Biochemist: The target is a bacterial BrnT family toxin: MRYDFEWDPVKAKQNLRKHTISFQRAATIFRDPYMVSIFDEEHDETEERWVTIGIDEHHILLVVSHTFRQYSETTCTIRIISARKATTRERKQYEEGNS

The starting minibinder is: MKFKNLKVIEDGAPSKEDLEEAIEEILKGKLKYLQIPFKFLGFLLKAIRMVRKRAKSIPNFPFYMKFYIISLGNGKIVLKITYRRKDEQ

This is the structural model for those sequences.
């Protein structure tokens, strides 16, 4: 499975200002062999959203809001929407998924 | 890592029959964990999409469902589903 990453440059700049996390950095959590993705159950949206909890390249646990879209058996596109450091509760979700 | 009552789809590519069985078990609230090779993530995404669509078409569908995809670190992933009955407070 190959991941292709995309994002809105305006949202990326806003996220960097607000949370000090670049979307380039956020994308690295998808290399975490123990990442956990949680479906966001908002039913009013036209797109399906996920939240992924994973360790980034700096060994910091991040929470990334994104979409999954699969074009083929070998290709998945991830559109990053927001990224921030995990809370204590979200860290527990990550640890429970790996226990 | 240990999962109670784990369903495993083996090394071969999942079939249409595997997909329909998984969807049926989820709609009945019976499937809690499904392990599959990571290269077949699309199978899980499709299953989730179809379950959500079919659940919306069932009058008084009894569950709230939460879906988790958990990476195992060995080239395999687990779909975890939790169920909560809608008639609870």
């Amino acid at each position: 499975m190959r991941y292709d990453f995309e994002w809105d440059p305006v949202k990326a700049k806003q996220n960097l200002r607000k949370h000090t996390i670049s979307f380039q950095r956020a994308a690295t959590i998808f290399r975490d062999p123990y990442m956990v993705s949680i479906f966001d159950e908002e039913h009013d949206e036209t797109e399906e959203r996920w939240v992924t909890i994973g360790i980034d390249e700096h060994h910091i646990l991040l929470v990334v809001s994104h979409t999954f879209r699969q074009y083929s058996e070998t290709t998945c596109t991830i559109r990053i929407i927001s990224a921030r450091k995990a809370t204590t509760r979200e860290r527990k979700q990550y640890e429970e998924g790996n226990s | 890592m240990k999962f109670k009552n784990l369903k495993v789809i083996e090394d071969g590519a999942p079939s249409k029959e595997d997909l329909e069985e998984a969807i049926e078990e989820i709609l009945k609230g019976k499937l809690k964990y499904l392990q599959i090779p990571f290269k077949f993530l699309g199978f899980l995404l499709k299953a989730i999409r179809m379950v959500r669509k079919r659940a919306k078409s069932i009058p008084n569908f009894p569950f709230y469902m939460k879906f988790y995809i958990i990476s195992l670190g060995n080239g395999k992933i687990v779909l975890k589903i939790t169920y909560r009955r809608k008639d609870e407070q």

Structures and binding outcomes alike are computer predictions, not measurements. What happens with the binder swaps F38K and K56R?

Structural biologist: Binder F38, in a loop, rests against target M1 and Y3; K56, in helix 2, has no lasting target contact. Predicted binding is stronger, so this candidate becomes the running best. K38 retains only the Y3 contact and R56 stays unengaged, which doesn't explain the gain or single out either swap.

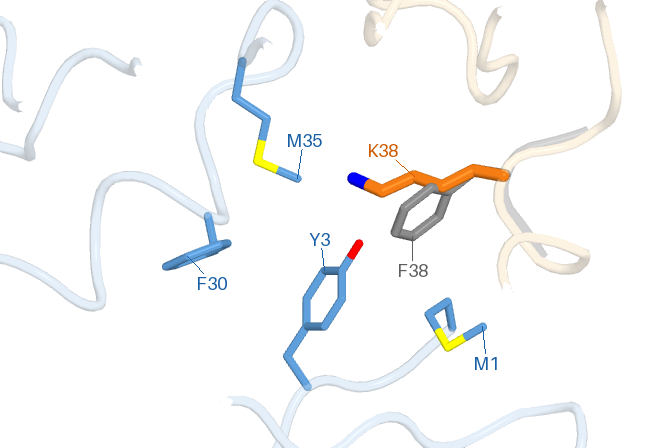
F38K beside target M1, Y3, F30 and M35, with the old side chain gray, the new one orange and target residues blue. Here and below, any dashes link polar atoms that lie close in one sampled model; the text follows the consensus of the predictions, so the two can differ.

Biochemist: What about F67L?

Structural biologist: Binder F67, in strand 3, forms a backbone hydrogen bond with target F39. Predicted affinity decreases sharply, and the binder can't be placed reliably. Leucine offers the same backbone, so the aromatic ring probably matters.

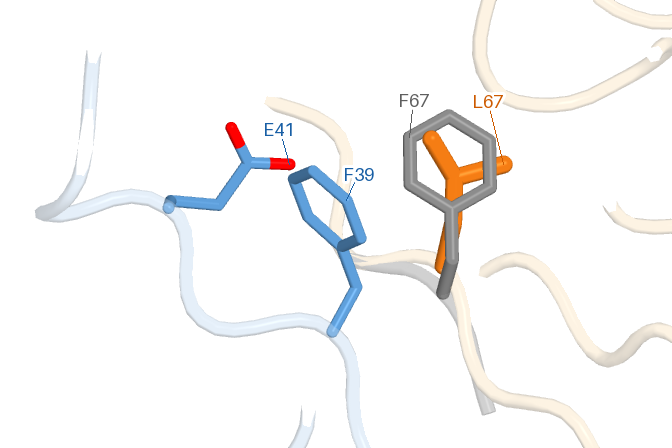
F67L overlaid on the earlier pose, near target F39 and E41.

Biochemist: And L41F?

Structural biologist: Binder L41, in helix 2, sits against target F68. The candidate underperforms in silico and is dropped. F41 keeps that contact and also reaches target M1, but a rigid ring may fit less comfortably than leucine.

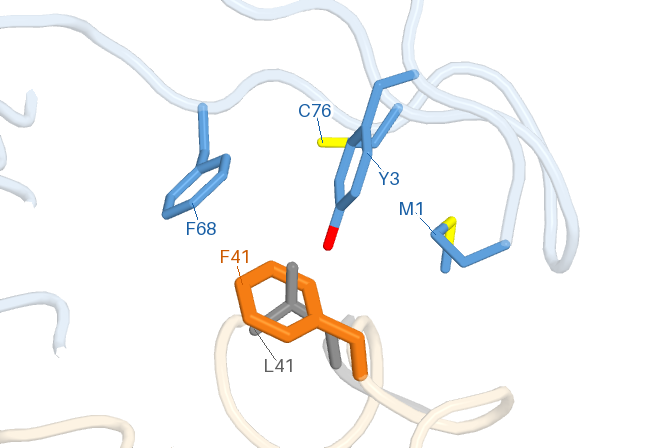
L41F with target M1, Y3, F68 and C76.

Biochemist: How do M1Y and L72Y fare together?

Structural biologist: Both are in loops: binder M1 contacts target S99, and L72 grazes target P33 and Y34. Predicted binding is far weaker, so neither is kept. No dependable arrangement emerges; either tyrosine could be too bulky.

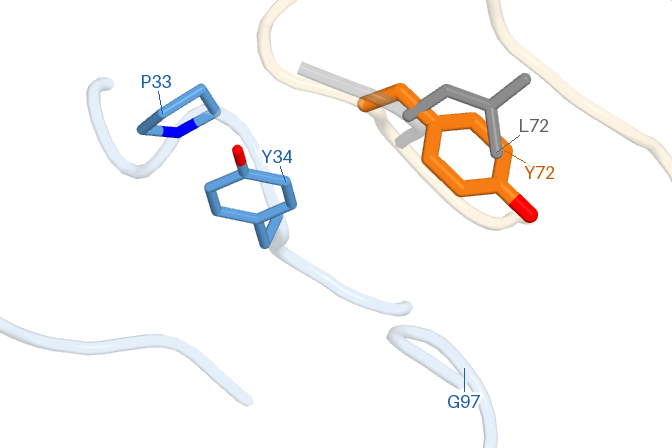
L72Y overlaid on the earlier pose, near target P33, Y34 and G97.

Biochemist: What do I36M, K39E, F43K and T82V do?

Structural biologist: Binder loop residue K39 brushes target M1 and E73, while I36 in strand 2, F43 in helix 2 and T82 in strand 4 lack steady target partners. Predicted affinity increases, and all four join the running best. E39 keeps those light contacts, K43 skims target Q70 and E73, and M36 and V82 remain unengaged. Elsewhere, binder L41 gains contact with target Y3, and binder R52 a salt bridge to target D44. Lysine may suit the acidic neighborhood better than phenylalanine, though no swap is isolated.

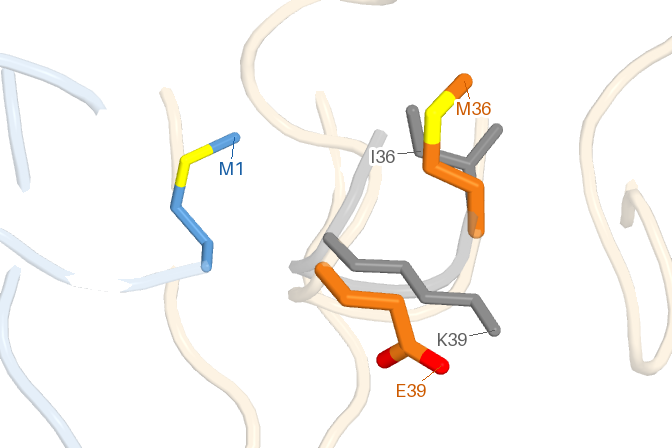
K39E and I36M with target M1.

Biochemist: What about L45W, F67I, S71A and L72M?

Structural biologist: Binder L45, in helix 2, nestles against target W50 and F68, and F67 touches and pairs with target F39. Binder S71, in strand 3, contacts target Y34 and hydrogen-bonds to M35, while L72 grazes target P33 and Y34. The set is predicted to destabilize the complex greatly and is discarded. The binder's placement becomes uncertain. Crowding by tryptophan, the missing ring or the missing serine hydroxyl could each contribute.

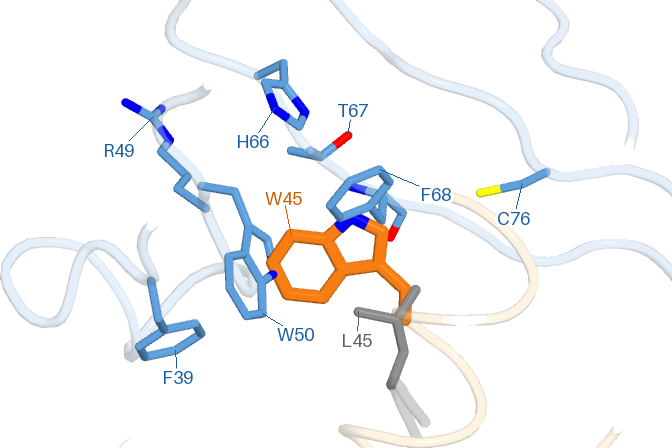
L45W overlaid on the earlier pose, among target residues including F39, W50 and F68.

Biochemist: And K38F, E39R, F67G and I69L?

Structural biologist: Binder K38 lightly touches target M1, Y3 and F30, and E39 brushes target M1 and E73. In strand 3, F67 pairs with target F39, while I69 pairs with target S37 and leans on W50. Predicted binding is much weaker, leaving the running best unchanged. The new contacts can't be read reliably. Losing the ring at 67 is a plausible cause, given F67L, and glycine also tends to loosen strands.

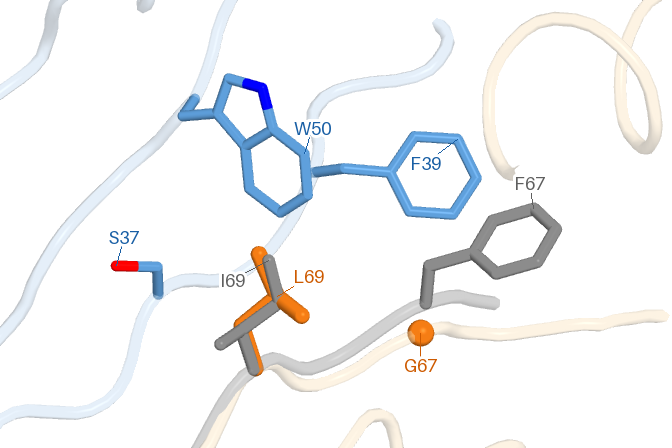
I69L and F67G with target S37, F39 and W50.

Biochemist: How does A47F fare?

Structural biologist: Binder A47, in helix 2, makes no persistent target contact. Predicted affinity decreases steeply, so alanine stays. F47 doesn't engage the target either, but the binder shifts: its R52 loses salt bridges to target D44 and E48, and its S71 loses a hydrogen bond to target M35. The large ring may disturb the binder's own packing.

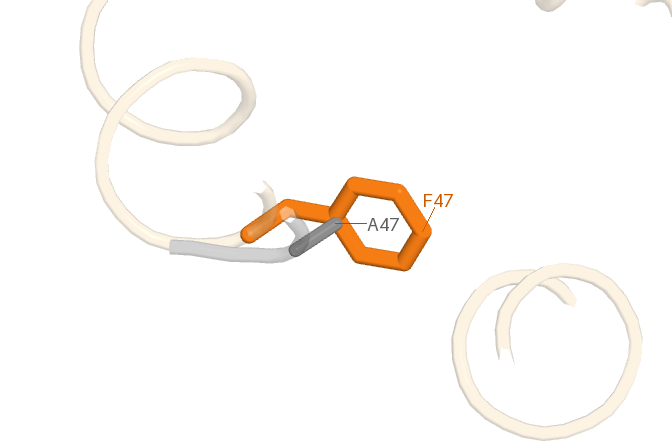
A47F, with no target residue close enough to draw.

Biochemist: What happens with L41Q?

Structural biologist: Binder L41 now lies against target Y3 and F68. This candidate underperforms badly in silico and is set aside. Q41 hydrogen-bonds to Y3, but the packing against both rings disappears. Together with L41F, that suggests a preference for a medium-sized aliphatic side chain.

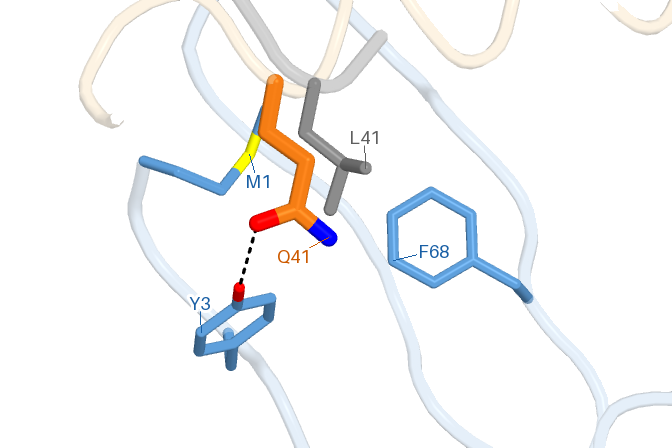
L41Q with target M1, Y3 and F68.

Biochemist: And K30R with M50R?

Structural biologist: Neither binder K30, in a loop, nor M50, in helix 2, consistently meets the target. Predicted binding is far weaker, and both swaps are dropped. The arginines find no steady target partners, while binder I48, R52 and S71 lose their links to target W50, D44 and Y34, respectively. The effect looks indirect, perhaps from a new charge unsettling helix 2.

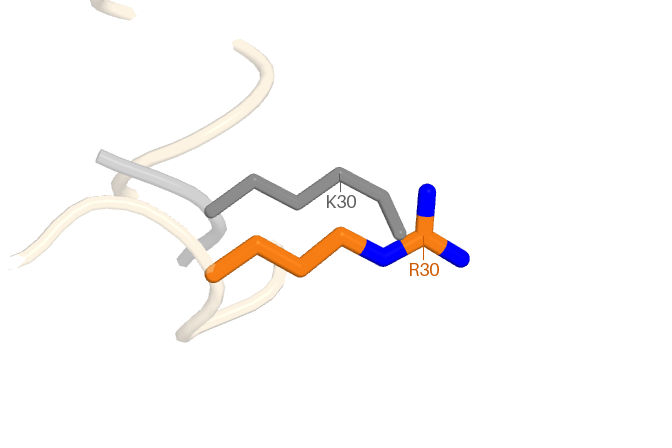
K30R, with no target residue near enough to show.

Biochemist: What does R52D do?

Structural biologist: Binder R52, in helix 2, lies against target F39 and forms salt bridges with D44 and E48. The swap is predicted to destabilize the complex severely, so arginine stays. No trustworthy placement results. Aspartate probably both sacrifices the bridges and repels this acidic patch.

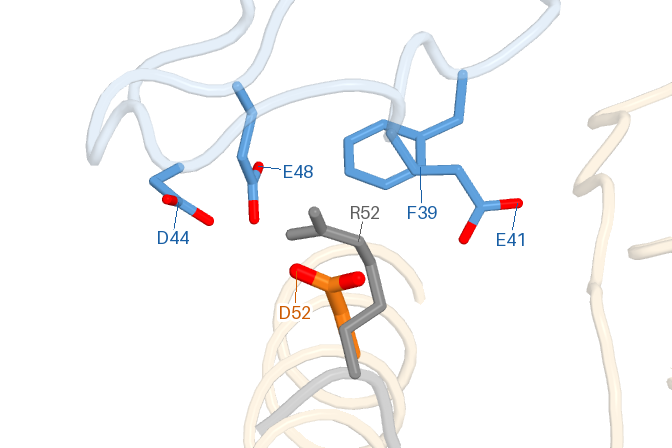
R52D with target F39, E41, D44 and E48.

Biochemist: How about L19V and M65L?

Structural biologist: Binder L19, in helix 1, has no regular target contact; M65, in strand 3, just reaches target E41. Predicted affinity decreases greatly, and neither is retained. V19 remains unengaged, while L65 makes a backbone hydrogen bond to E41. These contacts don't explain the loss.

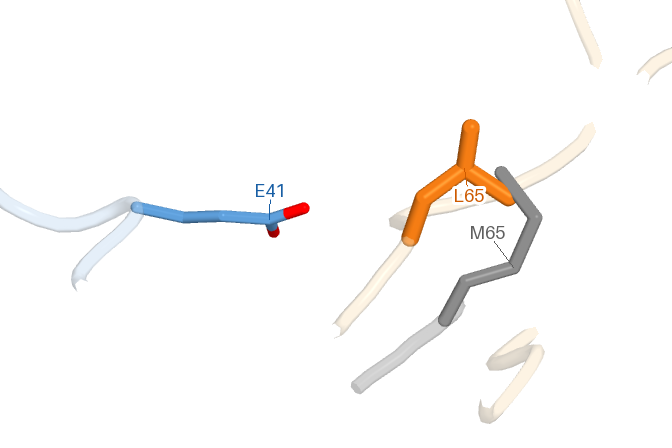
M65L with target E41.

Biochemist: And I69Y?

Structural biologist: Binder I69 pairs backbones with target S37 and presses against W50. The candidate underperforms heavily in silico, so isoleucine stays. Where the binder sits becomes unclear. Tyrosine is probably too large to fit beside W50 while the strands remain paired.

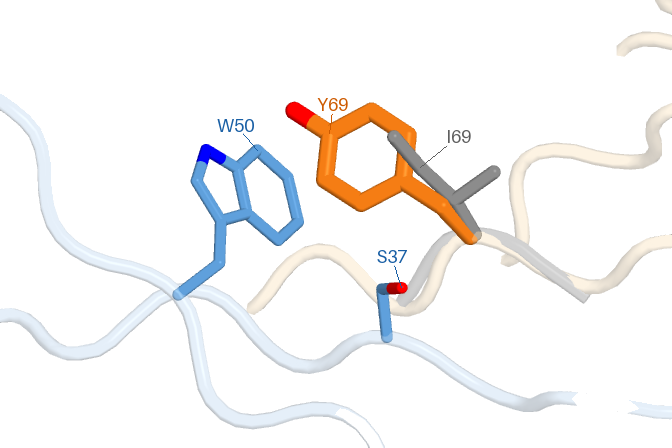
I69Y overlaid on the earlier pose, near target S37 and W50.

Biochemist: What about G42N, R49K, R52W and F67M?

Structural biologist: In binder helix 2, G42 skims target M1 and Q70, R49 bridges to target E48, and R52 to target D44 and E48. Both R52 and F67 contact target F39. Predicted binding is much weaker, and the set is rejected. There is no reliable arrangement to inspect. Losing the charge at 52 and the ring at 67 are likely causes, though their effects can't be separated.

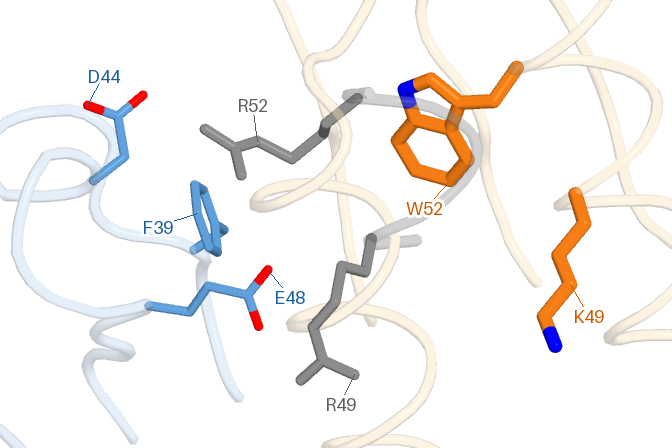
R52W and R49K overlaid on the earlier pose, near target F39, D44 and E48.

Biochemist: How does F67Y fare?

Structural biologist: Binder F67 rests on target F39 and shares a backbone hydrogen bond with it. The swap is predicted to stabilize the complex and enters the running best. Y67 keeps both interactions and also reaches target W50. Binder M65 gains a backbone hydrogen bond to target E41, although R52 loses its bridge to target D44. Tyrosine seems to preserve the useful ring while extending its reach.

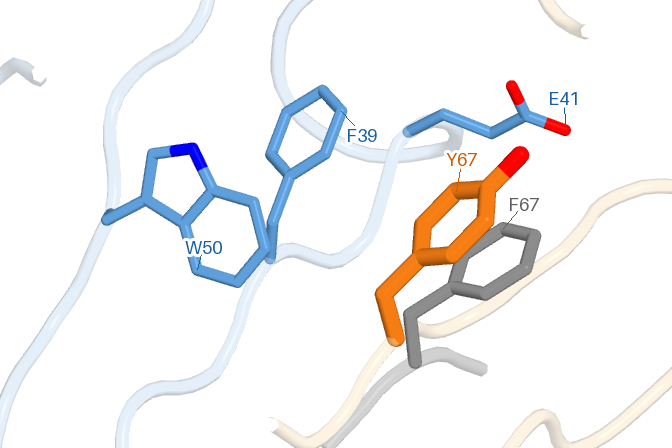
F67Y with target F39, E41 and W50.

Biochemist: And K46R with Y67F?

Structural biologist: Binder K46, in helix 2, contacts target Y71, while Y67 spans target F39 and W50. Predicted affinity decreases, so the running best stands. R46 has no steady target partner, and F67 keeps F39 but loses W50. Binder R49 gains packing against target E48 and R52 regains its bridge to target D44, but binder K43, L45 and Y64 lose packing against target E73, Y71 and E42, respectively. The reversion probably contributes, given F67Y, and K46R may too.

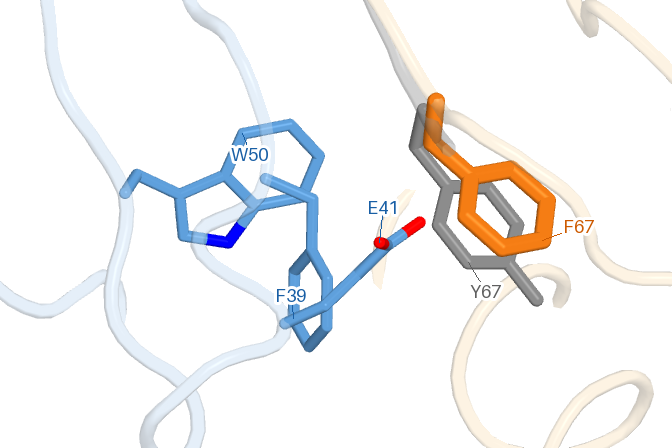
Y67F with target F39, E41 and W50.

Biochemist: Which design comes out best overall?

Structural biologist: The one carrying I36M, F38K, K39E, F43K, K56R, F67Y and T82V. Its predicted binding is far stronger than the starting design's, and its interface is modelled with confidence. Its sequence is: MKFKNLKVIEDGAPSKEDLEEAIEEILKGKLKYLQMPKEFLGKLLKAIRMVRKRARSIPNFPFYMKYYIISLGNGKIVLKIVYRRKDEQ

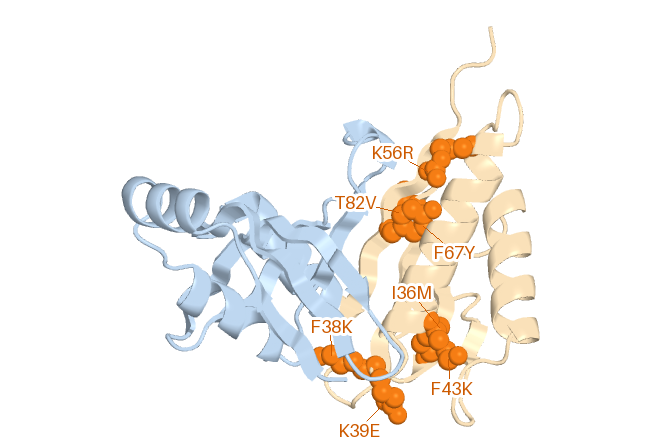
The whole final complex, with the target pale blue, the binder pale orange and side chains that differ from the start as orange spheres.

Biochemist: So what does this target want from a binder?

Structural biologist: The predictions favor a strand paired along the target's own, with binder residues 65, 67, 69 and 71 hydrogen-bonding to the backbones of target E41, F39, S37 and M35. Position 67 does best with an aromatic ring, tyrosine ahead of phenylalanine, and 69 with a compact hydrophobe such as isoleucine.

Alongside, they favor a helix whose aliphatic L41, L45 and I48 cover the target's aromatic Y3, W50, F68 and Y71. Positive side chains meet the surrounding acids: binder R49 and R52 bridge to target E48, R52 also to target E41, K43 to target E73, and R84 to target D40 and E42.

They disfavor removing the ring at binder position 67, or placing an acid at 52, tyrosine at 69, or glutamine or phenylalanine at 41. They also favor keeping 47 small, since added bulk can shift the modelled interface even from a position with no steady target contact.